Mutating a minibinder against a DMP19 domain

The target is the DNA mimic protein DMP19 C-terminal domain-containing protein from Planctomycetia.

Target sequence: MPTETEVFDRIDSVIEPFDSYKRALEDLREIPPGFAYCFAIHYVHADIFNGGISQLHGNSSWCLILDAIDGAKAANVPAVAQVLREIVYYYHAKGRSKLKRRIPDGYFDDMPSDWDKSLETLEDDYFALESDIENLIPTLCEKHESLFQPSA

Starting binder: SADERFEKLYEYLKKILKIEELSPEAKELIEYAAEILKLGSRPGKDAEPVTQEQLDEFVERFKKLPKEEQGAVKRFLRFFPYSNSAILLFNAIR

A model of the two together, with the target as the first chain:
Amino acid sequence: MPTETEVFDRIDSVIEPFDSYKRALEDLREIPPGFAYCFAIHYVHADIFNGGISQLHGNSSWCLILDAIDGAKAANVPAVAQVLREIVYYYHAKGRSKLKRRIPDGYFDDMPSDWDKSLETLEDDYFALESDIENLIPTLCEKHESLFQPSA
Amino acid sequence: SADERFEKLYEYLKKILKIEELSPEAKELIEYAAEILKLGSRPGKDAEPVTQEQLDEFVERFKKLPKEEQGAVKRFLRFFPYSNSAILLFNAIR
């Protein structure tokens, strides 16, 4: 099983020289998906932690959020995946999303018709999950090693 | 204040990165880096950019750490992708 250090050393090797988060994700698609998940989880969290959800949305790191959601799902932590998906929905439903990447068809089909969370509520929900968020990358490394291995 | 906000951020990172479980050498190096980042995060004219002397000392101490603790230092710096000081420190140990 890879350590977190080994995972991020491989990420750093693959994305060098760093150009952009979009390019980094493109490069990470060439290796097993766990690396892109860990990359996205880390930098989405760093942005929200430093400046809140609005900072993430305003930064180029916003392009990472769909892979962070997929990583939380892959870690079997659906509560984190859900709050991140609601963050995307907040901006998408209001016509303010800066994602250039197409959102998958039906991505929001199960959202309640009366969904009406404020950005403040979403930040409260996100930080209420801080322990689960902190454990995402360790969980992927320790319990989901196949995500870091070439496909059979 | 900017310093107080940075210190709150640093206390949180010590918890989530389990910095207190590291060797004294690694903990002291992360504290050294944190001070550099705090000084660099000050507004306007009060900002103190990282110096070459600080970079050289950081690199010298980093090289002496075991690989896993080098990884912990890198993980700490990755929480500051917007900081010019963090970028310079990270690039110096890359």

All structures and binding outcomes here are computed predictions, and none has been measured in an experiment.

We begin with R94A, at the binder's C-terminus. Per the model, this mutation probably lowers affinity sharply. R94 lies against E16 in a target loop and forms a salt bridge with it. Alanine has neither the reach nor the charge to do so, which may explain why the variant cannot be placed reliably on the target. The starting design remains the current lead.

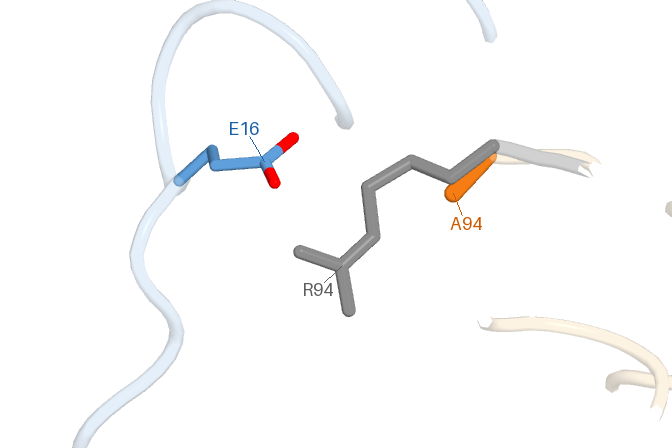
R94A overlaid on the earlier pose near target E16, with the old side chain in gray, the new one in orange and target residues in blue. These views use one predicted model apiece and draw its polar contacts as dashes; a bond that most other predictions lack is treated as absent in the text.

The L13I variant, changed in binder helix 1, is predicted to bind far less strongly than the current lead. L13 rests against target F49, whereas with isoleucine the model finds no convincing binding mode. Both side chains are hydrophobic and equal in size, but isoleucine branches nearer the backbone, so shape is the likely problem.

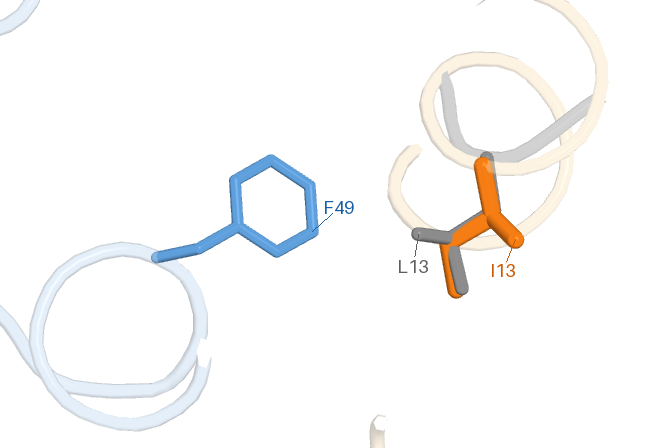
L13I overlaid on the earlier pose, beside target F49.

Next comes E68R in binder helix 4, and the computed verdict is strongly destabilizing for binding. E68 hydrogen-bonds to target T5, while the arginine variant has no dependable pose. Arginine is longer and cannot accept a hydrogen bond through its side chain, so it may be a poor partner for this threonine.

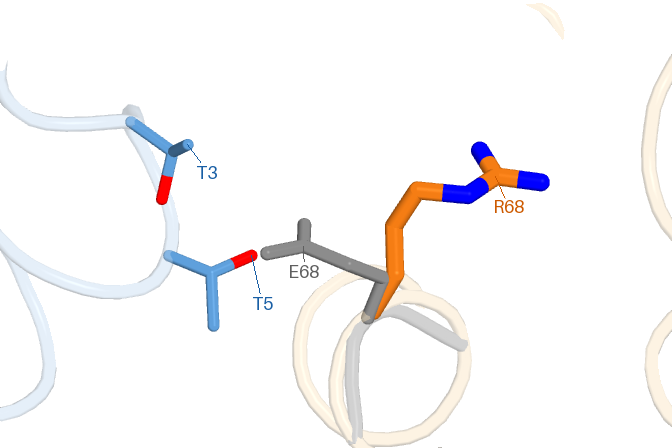
E68R overlaid on the earlier pose, with target T3 and T5.

With R75I, also in helix 4, predicted affinity falls steeply. R75 lies along target E4 and pairs with its charge. Isoleucine cannot make that salt bridge, a plausible reason why the model becomes unsure of the complex.

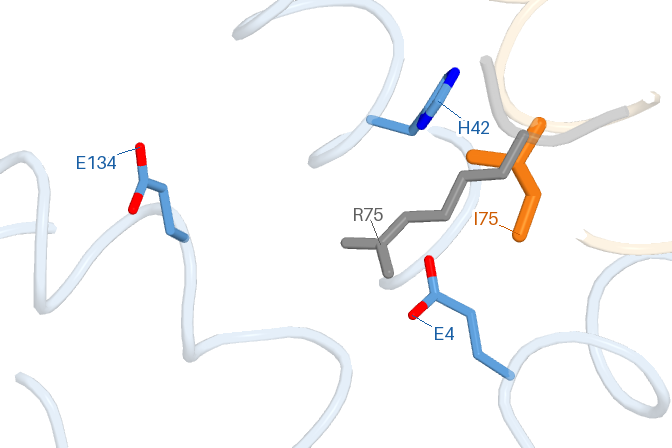
R75I with target E4, H42 and E134.

The Y82I variant, changed in the loop after helix 4, looks like a much worse binder in the prediction. Y82 hydrogen-bonds to target D47 and touches both D47 and N59. Isoleucine offers these polar residues only hydrocarbon, which may be why no reliable pose emerges.

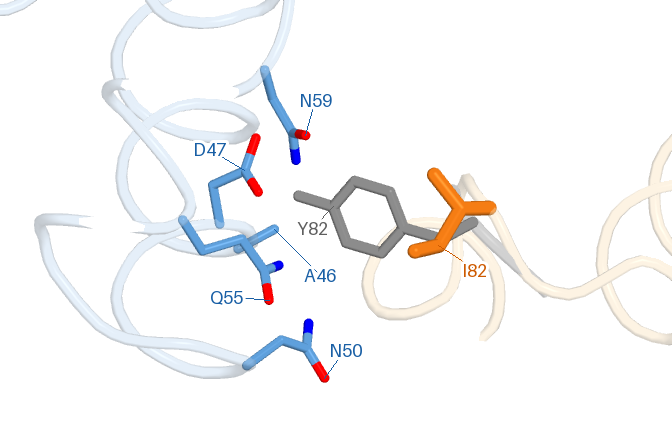
Y82I overlaid on the earlier pose, with target residues including D47, N50 and N59.

Per the model, R94P probably weakens binding greatly. Like alanine, proline gives up the salt bridge to target E16, and again the binder's placement is uncertain. The shared result suggests that the starting design depends on the long, charged arginine here.

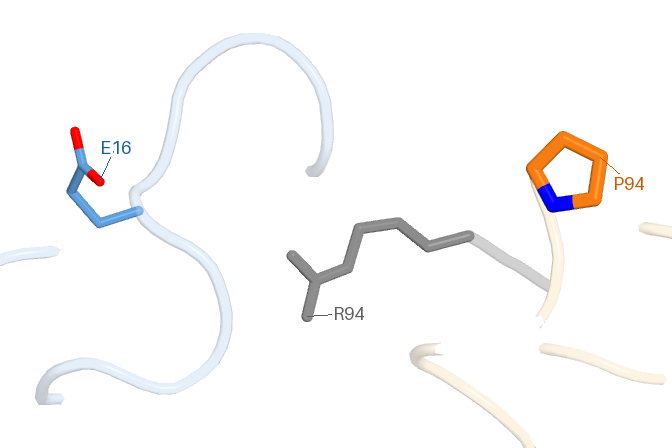
R94P beside target E16.

The F79Y variant, changed in helix 4, is predicted to bind far more strongly than the current lead. Tyrosine keeps the contacts of phenylalanine: it nestles against target H42, H45 and A46, and a backbone hydrogen bond to N50 persists. The differences lie elsewhere. Binder I87 and F90 now meet target F18, and binder R94 trades close packing against E16 for contact with P17, while binder Y12 loses its hydrogen bond to E134. The added hydroxyl shows no bond of its own, so the gain may come from a subtle reseating that brings hydrophobic surfaces together. F79Y is carried forward in the new current lead.

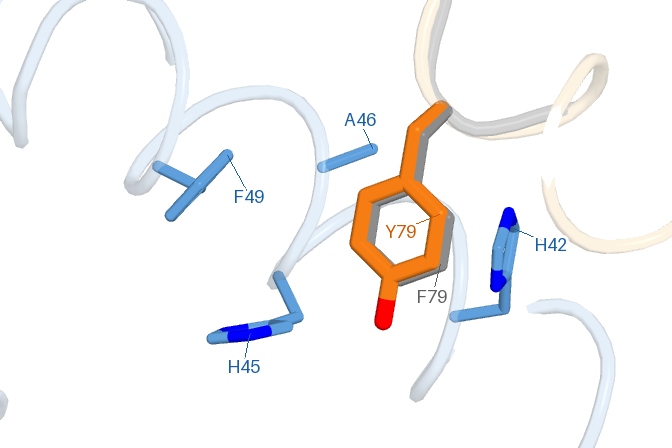
F79Y with target H42, H45, A46 and F49.

L13I is now tested on this lead, and the computed verdict is heavily destabilizing. Where leucine meets target F49, isoleucine makes no lasting contact with the target. Binder Y12 gains a hydrogen bond to H45 and binder K15 a salt bridge to E134. However, binder K74 loses its salt bridge to D9, and Y79 loses its hold on H45 and N50. A small change of shape appears to disturb contacts well beyond its own site.

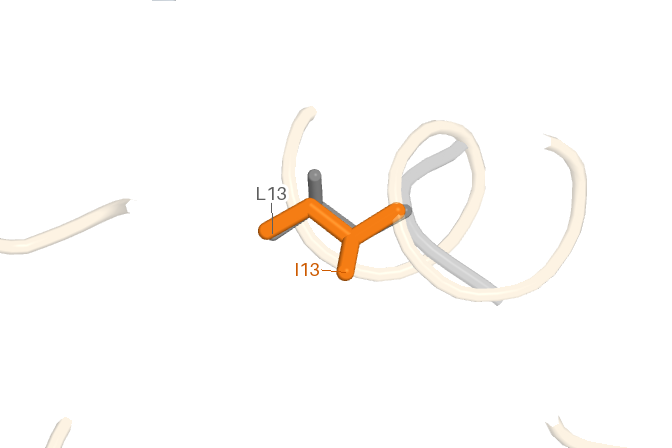
L13I with the old binder overlaid on the new pose, and no target residue near enough to be drawn.

With F80M, in the loop after helix 4, affinity is expected to drop a long way. F80 only grazes target N50, and methionine only grazes Y43, but the binder adopts a different pose. Such faint contacts do not explain the loss. The ring may instead help hold the binder's own loop in shape.

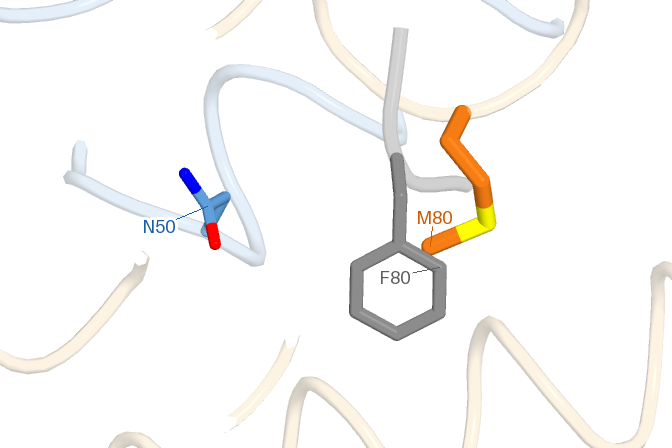
F80M beside target N50.

The I16S variant, changed in helix 1, looks much weaker than the current lead in the model. Binder I16 leans on target E134, and serine replaces that packing with a hydrogen bond. Binder R5 and Y12 also gain hydrogen bonds, and R94 settles against target E16 again. Meanwhile, binder Y82 loses packing with D47 and a hydrogen bond to N59, and I87 leaves F18. Exposed hydrogen bonds compete with water, so they may be poor compensation for lost packing.

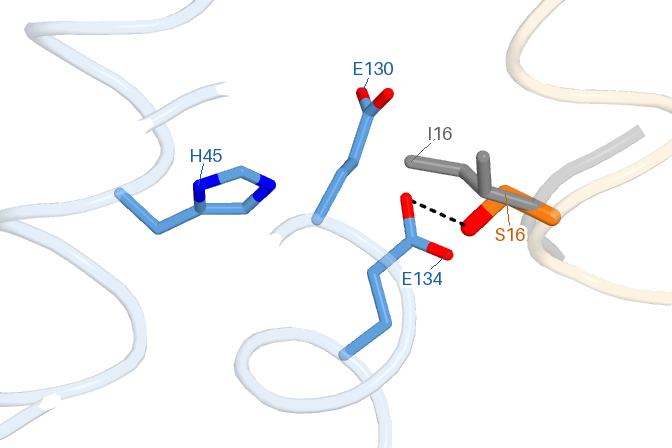
I16S with target H45, E130 and E134.

Per the model, R78K in helix 4 probably reduces affinity severely. In the starting complex, R78 lies against target F8, H42 and Y43, forms a salt bridge with D12 and has a backbone hydrogen bond to H42. Lysine keeps the charge, yet yields no trustworthy pose. This aromatic patch seems to need arginine's reach and flat guanidinium group.

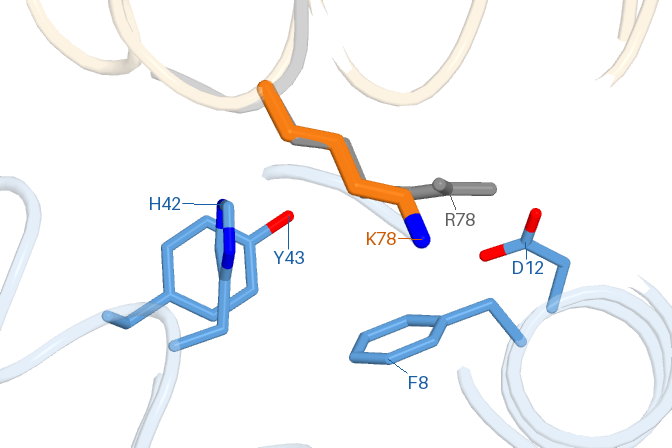
R78K overlaid on the earlier pose, with target F8, D12, H42 and Y43.

The Y79L variant is predicted to bind far less strongly than the current lead. Tyrosine fits against target H42, H45 and A46, but with leucine the model cannot settle on a complex. Both phenylalanine and tyrosine support a pose, so the histidines probably favor an aromatic ring over an aliphatic side chain.

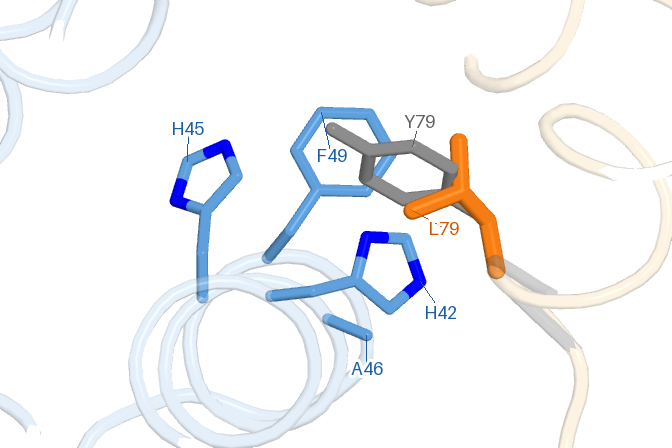
Y79L overlaid on the earlier pose, with target H42, H45, A46 and F49.

For L9F, in helix 1, the computed verdict is markedly destabilizing. Phenylalanine touches target F49 as leucine does, but the binder shifts. Y79 gains a hydrogen bond to target H42, while binder Y12 loses packing with E130, L13 leaves F49 and K67 loses its salt bridge to D9. The larger ring probably pushes its neighbors out of position.

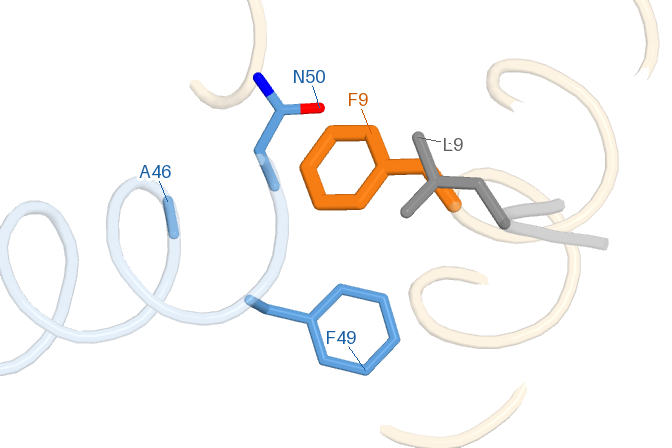
L9F with target A46, F49 and N50.

With L9S, predicted affinity declines sharply. Serine still touches target F49, but binder I87 and F90 both leave F18, and Y82 loses its hydrogen bond to N59. Taken with L9F, this suggests that leucine's intermediate size seats the binder so that distant contacts can form.

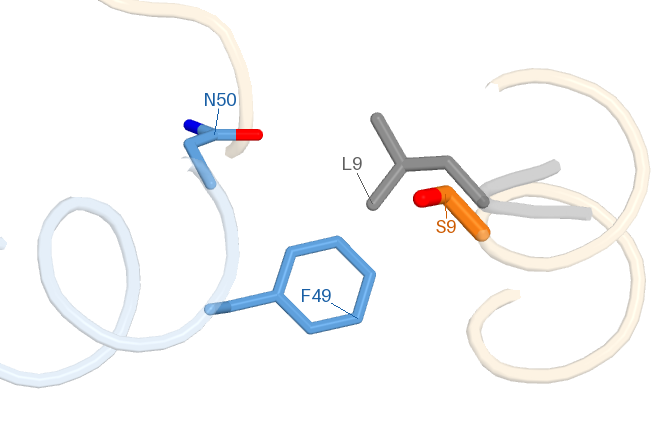
L9S with target F49 and N50.

The Y12R variant, changed in helix 1, looks like a better binder in the prediction. In the current lead, binder Y12 touches target F49 and E130 and hydrogen-bonds to E130. Arginine keeps the F49 contact and forms a salt bridge with E130. Binder I16 also reaches F49, although R94 loses a hydrogen bond to the backbone of target D12. Arginine probably suits this site because its hydrocarbon stem can lie on the ring while its charged tip meets the acid. Y12R joins F79Y in the current lead.

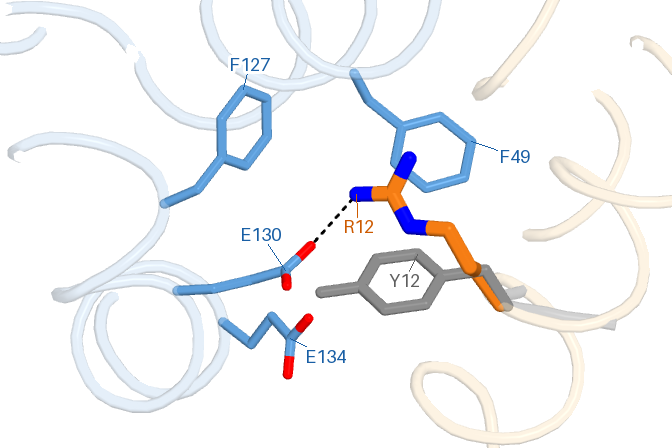
Y12R with target F49, F127, E130 and E134.

Per the model, Y82N probably raises affinity. In the current lead, Y82 no longer holds any consistent contact with the target, whereas asparagine hydrogen-bonds to target D47. Recall that isoleucine fared badly here in the starting design. Together, the results suggest that this position needs a well-placed hydrogen-bond donor more than bulk. Y82N is carried forward.

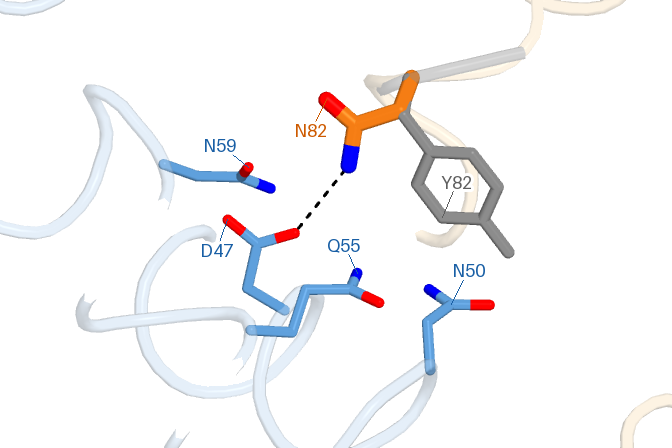
Y82N with target D47, N50, Q55 and N59.

The K67R variant, changed in helix 4, is predicted to bind about as strongly as the current lead. Either residue forms a salt bridge with target D9, so positive charge seems to be what counts. Binder R78 also regains its salt bridge to target D12, without evident benefit. The lead keeps K67.

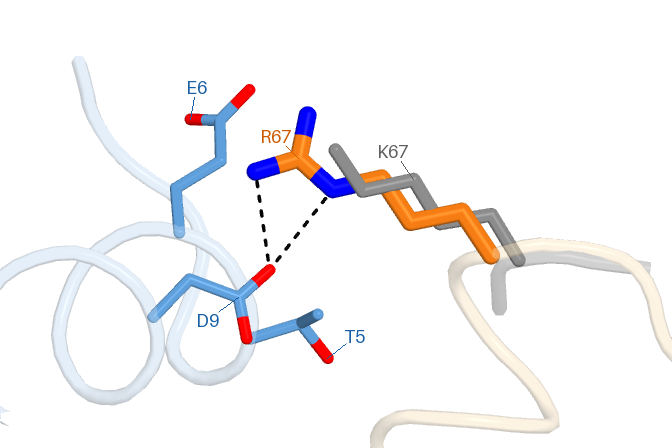
K67R with target T5, E6 and D9.

The best design overall carries Y12R, F79Y and Y82N. It is predicted to bind far better than the starting design, and its interface is modelled with confidence.

Final binder: SADERFEKLYERLKKILKIEELSPEAKELIEYAAEILKLGSRPGKDAEPVTQEQLDEFVERFKKLPKEEQGAVKRFLRYFPNSNSAILLFNAIR

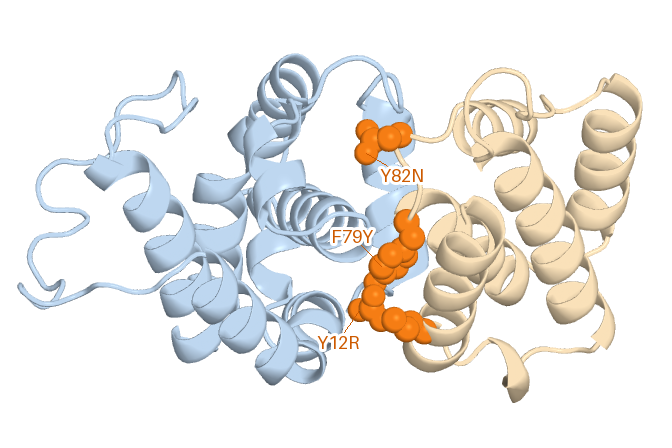
The final complex, with the target in pale blue, the binder in pale orange and side chains that differ from the start as orange spheres.

What does this target want from a binder? The predictions favor closely fitted packing around target F49, with leucine at binder positions 9 and 13 and isoleucine at 16. Against target H42 and H45 they favor an aromatic ring at position 79, preferably tyrosine. Binder I87 and F90 cover a further hydrophobic patch at target F18, a contact that accompanies the large predicted gain from F79Y.

Around these patches, the predictions favor positive side chains facing the target's acids: binder R12 at E130, R75 at E4, and K74 with either lysine or arginine at position 67 at D9. Position 78 seems to need arginine specifically, against target F8, H42 and Y43. At position 82, a compact hydrogen-bond donor such as asparagine suits target D47.

The predictions disfavor resizing L9, moving the branch of L13, making position 16 small and polar, removing the ring at 79 or 80, and placing isoleucine at 75 or 82. They also argue for keeping E68 and R94, although both were tested only in the starting design.